# Sequence changes in a minibinder against a flavin oxidoreductase

The target was the NADH:flavin oxidoreductase/NADH oxidase N-terminal domain-containing protein from the Parcubacteria group.

Target sequence: MKLLEPFSKYGLSLKNRVVMSAMTRNFADADHNPTDLMRAYYERRAANDVGLILTEGTIIHPNGDGYPNVPYIYTDEQVAEWKKITNAMHIHGAKIFCQLWHCGRISHPDYLGGKLPVSSSAVRPEGNAPHMQVPMVTPRALEHDEVPEIVDMFRDATKKALLAEFDGVEIHGGHGYIIDQFFDSRINQRADEYGGSVENRCRFGLEVTKAVLDVAGPERTALRISPSREMGGVLYEWPDMDTMLAYLIPQLDKLGLRILDISCARSDTLDIYHSTSGKIVRMARPLWPHIIMAGASLPPEEAEKEITDGFVDLVTYGRFILANPDFVKKITTGEPLIPYDPDMRKMLY

Starting binder sequence: NEKIIKLLEKLAKLLEKLLELIPEKSRKSILEIFINLIKEVKKAWNPEKWLKEVEKMLEFAISYAEKSKNNGDDDDFNRYDNDDDDDDDDF

Modelled complex:
């Protein structure tokens, strides 16, 4: 199976094409350090031959928090604690990328020391704040001169991730978080050069991507997008999304990005060619000749077909790898996978 | 020591409580995870801190199981998620 063969492109070398998806586990400590339990969790996957590990969403600055007990990559102490984890991964020959995360409006003042969440515009998200039983609040719109400060937060977090000896970073550009809040025409109501037209709405995401590329280079930089993703009962689709993607994807290529992670809407296993993930990958492929990471809980045979048909280069697995630390070994030997059970999330294993 | 023995005694009681609160179908899996976590103490950065983190994990698991049993609901802070997902804000 090509899925299990080594992959090498643009200076990125992986022992196989299996990627552990970013999954928030809520086991960081009160100072937002990753913990030894987290090291053991990632190490079990690394020791079982996962080719690339994406960390859970890792907060780049305290004003971008929005979830309980999530790790940061902001202070020197946090860098030092992450370095212990990356060293453990490297003992097993695994590659690990830090997912850089700013929640924007998907937050609450209780996560932010009493300050309001920030966003592209003062548009209140639907639903309750993450892991709370209270509605989200109307965020503060970033001032024009504050937008470059957020870009700098991504740049600085990239420098810190490299100091922590991560093999690269993934920019979280999806799931309705800060970058999506500029993409989505229903959220972004700005009247300056960051709002309105497709070009203007893509500007922030392109500036973040450029800033990260300048620090880490193309072999160490991935961007996640999640068009048509459903989060918390909200479908992230907007009227000109397809037009925006047709602009954005070639612009990312021109910037020098080489790794695109397409983490689309909920899994749909009825027909891979008609699934939301499969549809977006097929739209992107003609515009993006470089690395595509994608997944939708693909059975190994379906993953192999997506690779051999040329649609996907790396396959991302969340729940399969959560339930099966030895996922790669099981698909190699043909041993049955353990089905995902939500109770497994209660223990970090 | 005495500190380690006391921590192990606490963990045993917490595990018993958790096993009583979860479905029978899940009990074998949870017990196996716990045993493996105890065996891994020798790989820990700090054995005492490791056992304290396992204690916190069991306490969170018990709290979650008590909410589910008492209300008949899923987790208060969980939302529907697809099964290939990489971000736990939907778990």
């Amino acid at each position: 199976m090509k899925l299990l063969e080594p992959f090498s492109k643009y200076g990125l070398s992986l022992k196989n094409r299996v990627v552990m998806s970013a999954m928030t586990r809520n086991f960081a400590d009160a100072d937002h350090n990753p913990t030894d339990l987290m090291r053991a969790y990632y190490e079990r996957r690394a020791a079982n031959d996962v080719g690339l590990i994406l960390t859970e969403g890792t907060i780049i600055h305290p004003n971008g928090d929005g979830y309980p007990n999530v790790p940061y990559i902001y202070t020197d102490e946090q860098v030092a604690e992450w370095k212990k984890i990356t060293n453990a991964m490297h003992i097993h020959g695994a590659k690990i990328f830090c997912q850089l995360w700013h929640c924007g409006r998907i937050s609450h003042p209780d996560y932010l020391g009493g300050k309001l969440p920030v966003s592209s515009s003062a548009v209140r998200p639907e639903g309750n704040a993450p892991h709370m039983q209270v509605p989200m609040v109307t965020p503060r719109a970033l001032e024009h001169d504050e937008v470059p400060e957020i870009v700098d937060m991504f740049r600085d977090a990239t420098k810190k991730a490299l100091l922590a000896e991560f093999d690269g970073v993934e920019i979280h550009g999806g799931h309705g978080y800060i970058i999506d809040q500029f993409f989505d025409s229903r959220i972004n109501q700005r009247a300056d050069e960051y709002g309105g037209s497709v070009e203007n709405r893509c500007r922030f995401g392109l500036e973040v991507t450029k800033a990260v590329l300048d620090v880490a280079g193309p072999e160490r930089t991935a961007l996640r997008i999640s068009p048509s993703r459903e989060m918390g009962g909200v479908l992230y689709e907007w009227p000109d999304m397809d037009t925006m993607l047709a602009y954005l994807i070639p612009q990312l290529d021109k910037l020098g990005l080489r790794i695109l992670d397409i983490s689309c809407a909920r899994s749909d296993t009825l027909d891979i060619y008609h699934s939301t993930s499969g549809k977006i990958v097929r739209m992107a492929r003609p515009l993006w000749p470089h690395i595509i990471m994608a997944g939708a809980s693909l059975p190994p045979e379906e993953a192999e077909k997506e690779i051999t048909d040329g649609f996907v280069d790396l396959v991302t697995y969340g729940r399969f790898i959560l339930a099966n630390p030895d996922f790669v070994k099981k698909i190699t030997t043909g041993e049955p996978l353990i089905p995902y059970d939500p109770d497994m999330r209660k223990m970090l294993y | 020591n005495e500190k380690i023995i006391k921590l192990l005694e606490k963990l045993a009681k917490l595990l018993e409580k958790l096993l009583e609160l979860i479905p029978e179908k899940s009990r074998k899996s949870i017990l196996e995870i716990f045993i493996n976590l105890i065996k891994e103490v020798k790989k820990a950065w700090n054995p005492e801190k490791w056992l304290k983190e396992v204690e916190k994990m069991l306490e969170f698991a018990i709290s979650y199981a008590e909410k589910s049993k008492n209300n008949g609901d899923d987790d208060d802070f969980n939302r529907y998620d697809n099964d290939d997902d990489d971000d736990d804000d939907d778990f």

All structures and effects on binding were computed predictions, not measurements.

1. The binder bearing F34L/A44G was predicted to fall far below the baseline, which at this stage was the starting design. F34 had grazed target M347, and A44 target D36 and R39. Neither replacement held a contact, the binder shifted, and its I30 lost its packing on target M347. A smaller helix side chain or a more flexible loop may have undermined neighbouring contacts, but the changes were not separated. Both were discarded.

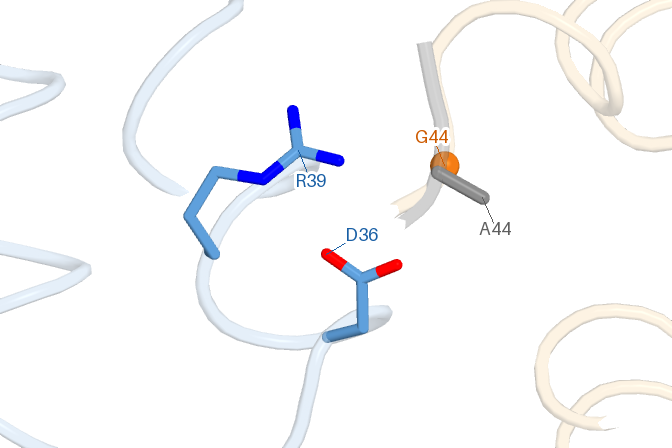
A44G is shown with the old side chain in gray, the new residue in orange, and target D36 and R39 in blue. Dashes in these pictures mark polar contacts in a single prediction; the text goes by what most predictions agree on, which may be fewer bonds.

2. Predicted binding after F91Y was essentially unchanged. The binder's terminal residue traded glancing contacts with target R319, Y340 and R345 for packing on target L270, and in the shifted pose binder D90 formed a salt bridge with target R319. Neither arrangement appeared preferable, and the baseline stood.

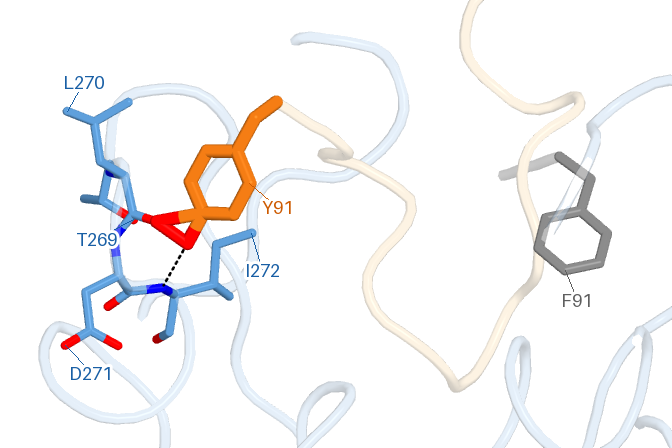
F91Y is shown near target L270 and I272, with the old binder laid onto the new pose.

3. The N78E/D86H variant was classed as neutral for predicted affinity and was not kept. Neither original residue had a stable partner. After a shift in pose, E78 brushed target P342 and R345, while H86 hydrogen-bonded to the backbone of target G295 and lay against target A296. Binder D88 also paired with target R319, yet these added tail contacts brought no net benefit.

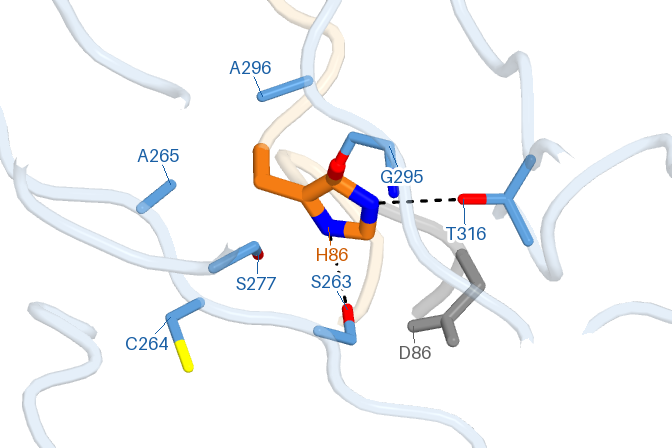
D86H is shown near target G295 and A296, with the old binder laid onto the new pose.

4. The expected effect of L58R/D87N was much weaker binding, and the pair was dropped. L58 had lightly touched target M347, whereas D87 had no persistent contact. The variant could not be placed reliably on the target. A charged arginine may have disrupted hydrophobic packing around the binder's third helix, although D87N could have contributed.

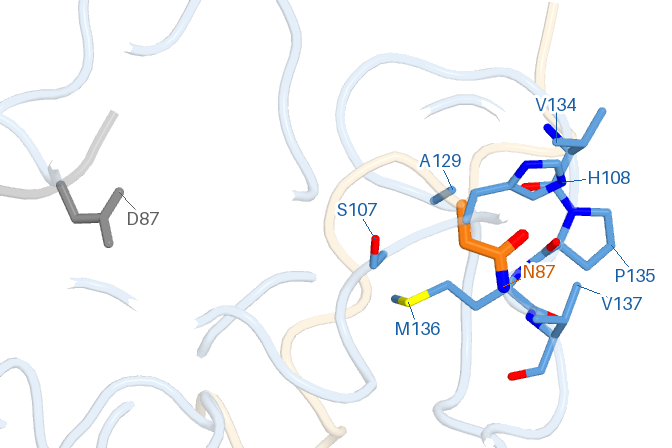
D87N is shown near target H108 and M136, with the variant laid onto the earlier pose.

5. W45Y/D89G gave a binder modelled to be about as tight as the baseline, which was retained. Y45 preserved the tryptophan's backbone hydrogen bond to target D36 and its packing on target D36 and K84, but lost target T35 and R39. G89 grazed target A296. In the shifted pose, binder E53, F77 and D83 settled against target T35, Q133 and Y67 respectively, perhaps compensating for the smaller ring.

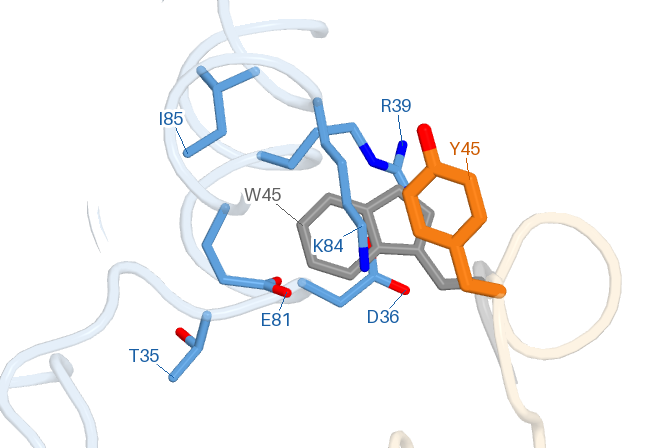
W45Y is shown with target T35, D36, R39 and K84.

6. The binder bearing W50F was predicted to perform like the baseline and did not replace it. Phenylalanine covered the same target residues as tryptophan, D36, L37 and A40, while binder E53 moved from target L37 to T35 as the pose adjusted. A smaller aromatic ring thus appeared sufficient for this patch.

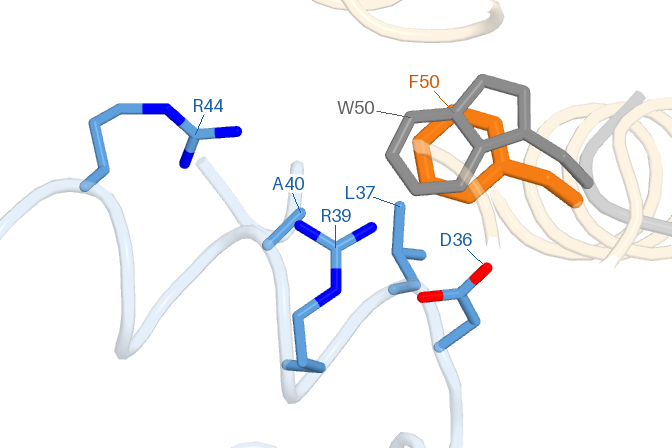
W50F is shown with target D36, L37 and A40.

7. Computed binding after W45Y/R79K stayed about the same, and neither change was kept. Y45 retained the backbone hydrogen bond to target D36 and packing on target K84, and binder E53 again reached target T35. Where R79 had rested on target G232, K79 formed a hydrogen bond between the two backbones, an interaction that did not use its side chain.

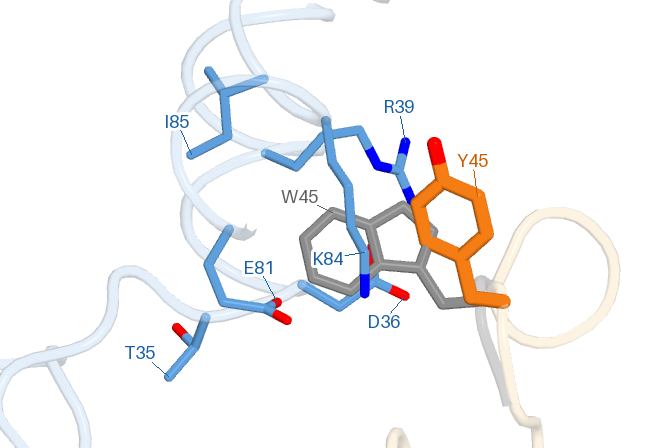
W45Y is shown beside target T35, D36 and K84.

8. N78G/D88K was classed as affinity-neutral in the prediction, leaving the baseline in place. From positions that had lacked stable contacts, G78 brushed target R345 and K88 lay against target S267 and I272. Binder Y80 also gained packing on target Y67. The acidic tail seemed to tolerate a charge reversal here.

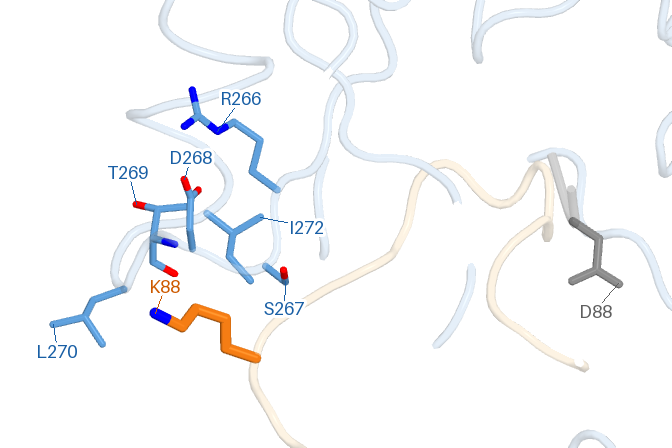
D88K is shown near target S267 and I272, with the old binder laid onto the new pose.

9. R79T/F91R was expected to make binding neither stronger nor weaker and was not adopted. The pose shifted, and both the packing of R79 on target G232 and the light contacts of F91 disappeared without replacement at either position. Those interactions had probably contributed little.

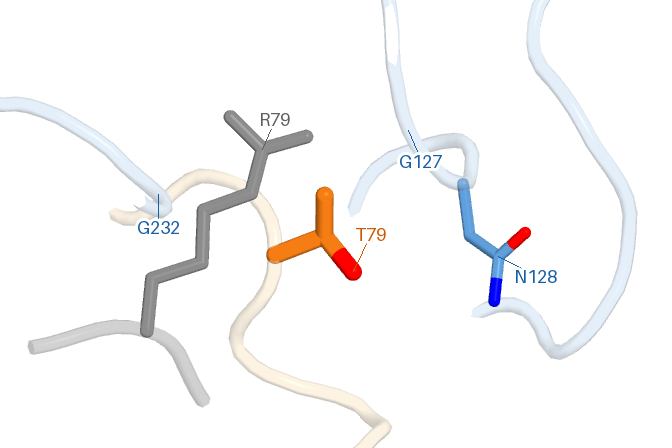
R79T is shown near target G127, N128 and G232, with the old binder laid onto the new pose.

10. E40R/D86E gave a binder predicted to be far looser than the baseline and was rejected. E40 had formed a salt bridge with target R44, while D86 had no settled partner. No dependable pose emerged for the variant. Repulsion between binder R40 and target R44 was a more plausible cause than the conservative D86E, although neither change was tested alone.

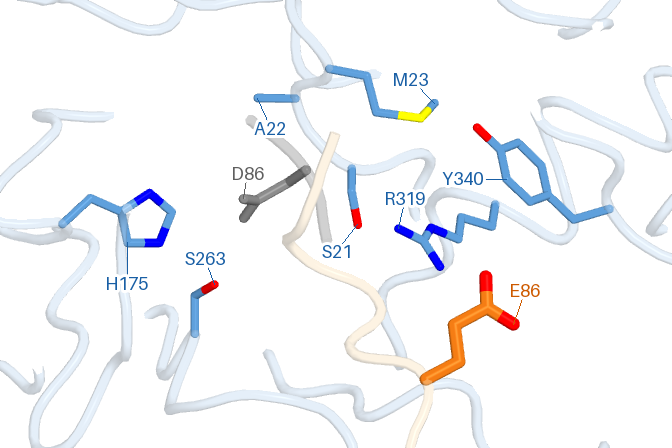
D86E is shown near target H175 and R319, with the variant laid onto the earlier pose.

11. The binder bearing F77N/D83L matched the baseline in the prediction and was set aside. Both positions had lacked steady contacts. In the new pose, N77 made a backbone-to-backbone hydrogen bond with target N128, and L83 skimmed target A22 and T24. Binder N78 also bonded to target N128, and binder D81 to the backbone of target H131. The cost of ordering a flexible tail may have offset these polar contacts.

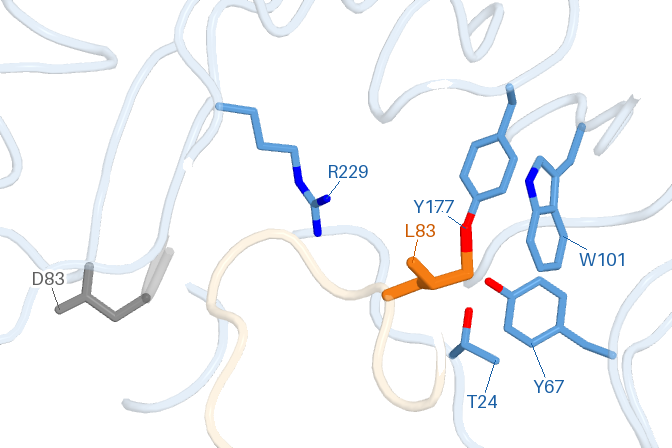
D83L is shown near target T24 and Y67, with the old binder laid onto the new pose.

12. Predicted binding after M57L/D89E was greatly reduced, so the baseline stood. M57 had fitted against target F27, M347 and L348. L57 kept target M347 and reached target L37, but lost the other partners. E89 gained a salt bridge with target R319. Since position 89 had tolerated glycine in variant 5, the likelier explanation was that the shorter, branched leucine could not fill the space reached by methionine, though the pairing left this unproven.

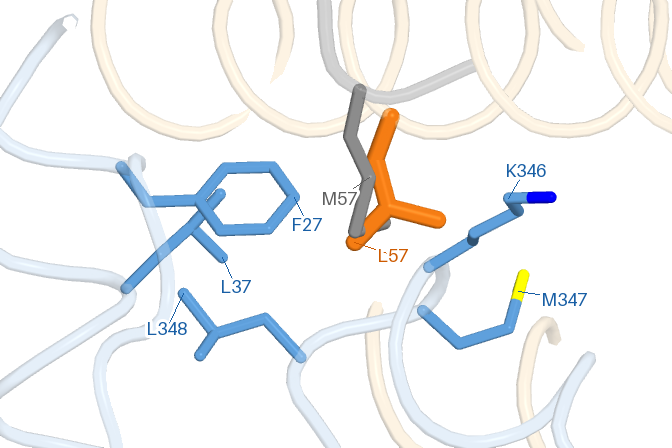
M57L is shown with target F27, L37, M347 and L348.

13. D86L was classed as neutral for computed affinity and was not carried forward. The pose shifted, and leucine made only marginal contact with target E230 and S267 where aspartate had held none. This tolerance supported the inference that E40R had caused the loss in variant 10.

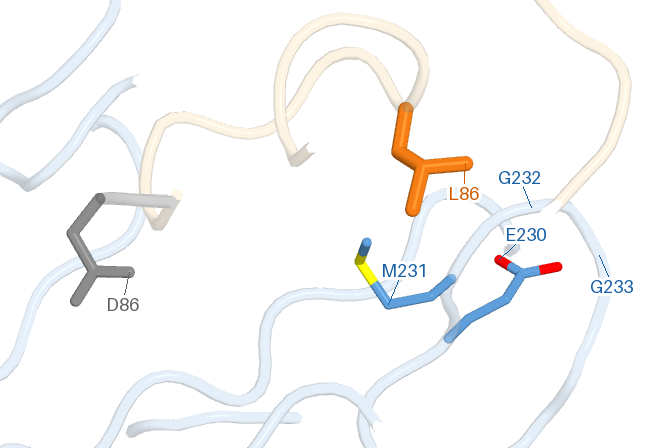
D86L is shown near target E230 and M231, with the old binder laid onto the new pose.

14. The predicted effect of S68D was stronger binding, and this variant became the baseline. S68, in the third helix, had no stable target contact, whereas D68 formed a salt bridge with target K346. The pose shifted, and binder A65 came to rest on the same lysine. These gains apparently outweighed the approach of D68 to the similarly charged target D343.

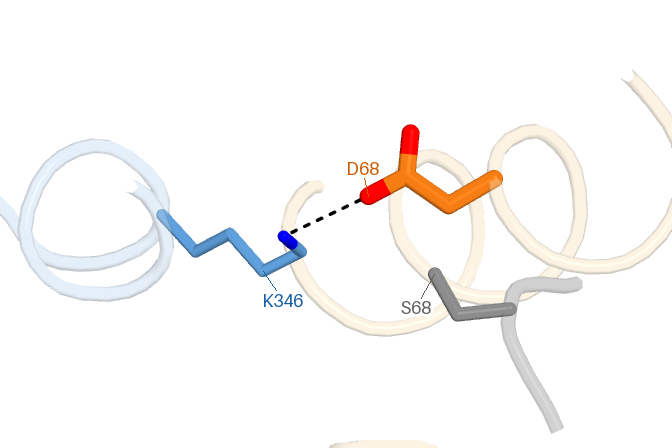
S68D is shown with target K346.

15. Adding D83I gave a binder modelled to be about as tight as the new baseline, and the change was not kept. Isoleucine only grazed target T24 from a previously unengaged position, and binder K43 lost its backbone hydrogen bond to target R39. As with leucine in variant 11, a hydrophobic side chain here found little to pack against.

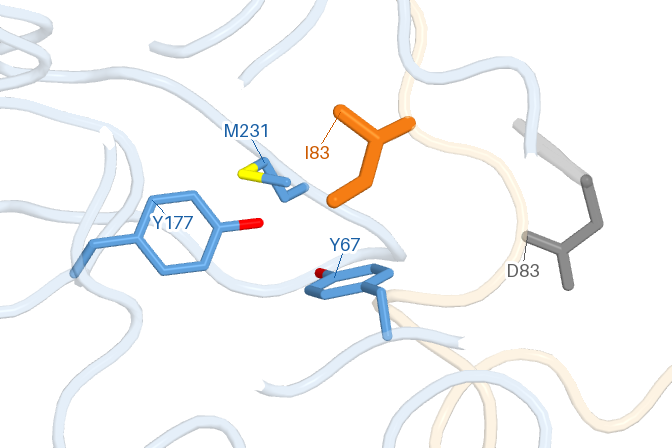
D83I is shown near target Y67, Y177 and M231, with the old binder laid onto the new pose.

16. The binder bearing A44E/F77K was predicted to outperform the baseline, and both changes were carried forward with S68D. E44 replaced alanine's faint contacts with a salt bridge to target R39. K77 exchanged light contact with target G232 and G233 for a backbone-to-backbone hydrogen bond with target N128. Binder K49 gained a salt bridge to target D36, which binder E53 also lay against despite their like charges. The backbone hydrogen bonds of binder K43 and W45 were lost, as was packing of binder I30 on target D343. Because N77 had made the same backbone bond without benefit in variant 11, A44E seemed the likelier contributor, but no variant isolated it.

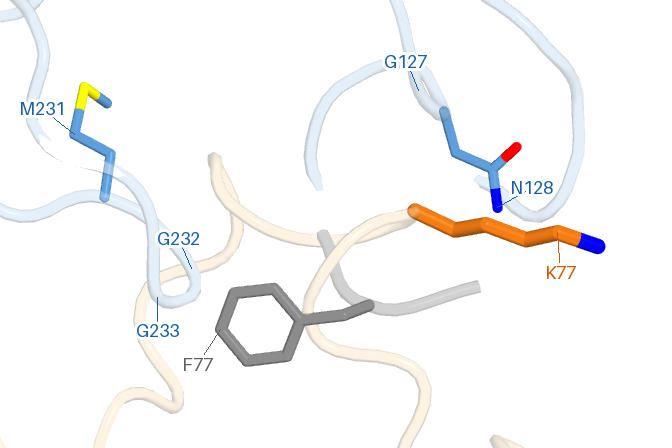
F77K is shown with target N128, G232 and G233.

17. Modelled binding after K67Y/D88G was about the same, and the baseline was retained. Binder Y67 spread across target H131, M132 and Q133, where lysine had only brushed H131, while position 88 remained loosely engaged. Binder F60 moved from target N69 to N26, and binder Y64 gave up its packing and hydrogen bond at target N26 for target H131 and K346. This rearrangement may have cancelled any gain from the added ring.

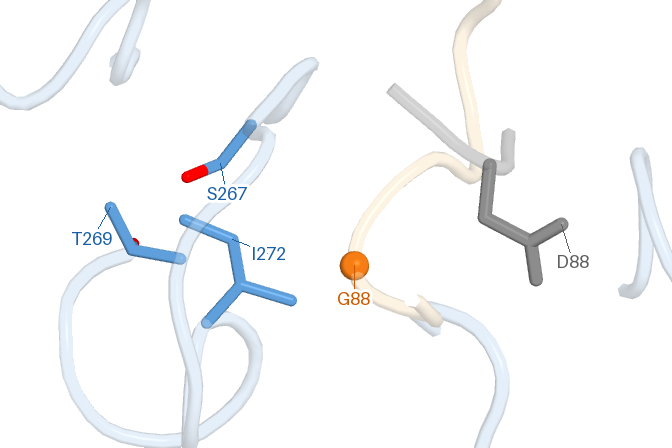
D88G is shown near target S267, T269 and I272, with the old binder laid onto the new pose.

The best design overall was A44E/S68D/F77K, which had a confidently modelled interface and better predicted binding than the starting design.

Final binder sequence: NEKIIKLLEKLAKLLEKLLELIPEKSRKSILEIFINLIKEVKKEWNPEKWLKEVEKMLEFAISYAEKDKNNGDDDDKNRYDNDDDDDDDDF

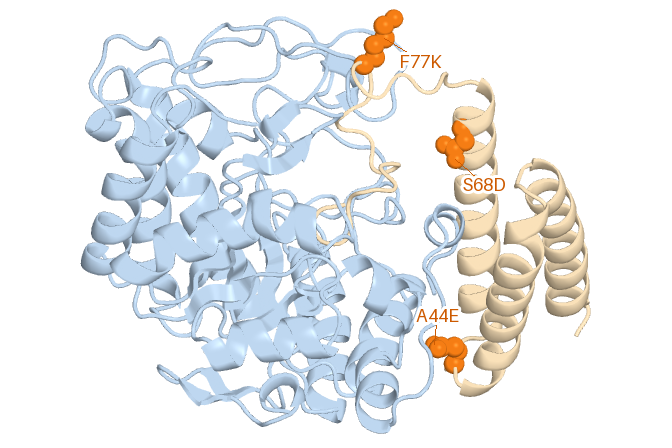
The whole complex is shown with the target in pale blue, the binder in pale orange, and the A44E, S68D and F77K side chains as orange spheres.

The predictions favored a hydrophobic core on the binder's second and third helices. Binder I30, I33, L37 and L58 covered target M347 and Y349, and a long, flexible methionine at 57 reached target F27 and L348. Either tryptophan or phenylalanine served at binder position 50. Around this core, they favored complementary charges: acidic side chains at binder positions 40, 44 and 68 facing target R44, R39 and K346, and binder K49 facing target D36. Of these pairings, only that at 68 was supported by a single change.

The changes to avoid, each inferred from a paired variant, were arginine at binder position 40 or 58, leucine at 57, and leucine at 34 combined with glycine at 44. Changes confined to the tail, from position 77 onward, rearranged contacts without improving predicted binding. The predictions therefore favored preserving the helical core and adding salt bridges at its edges.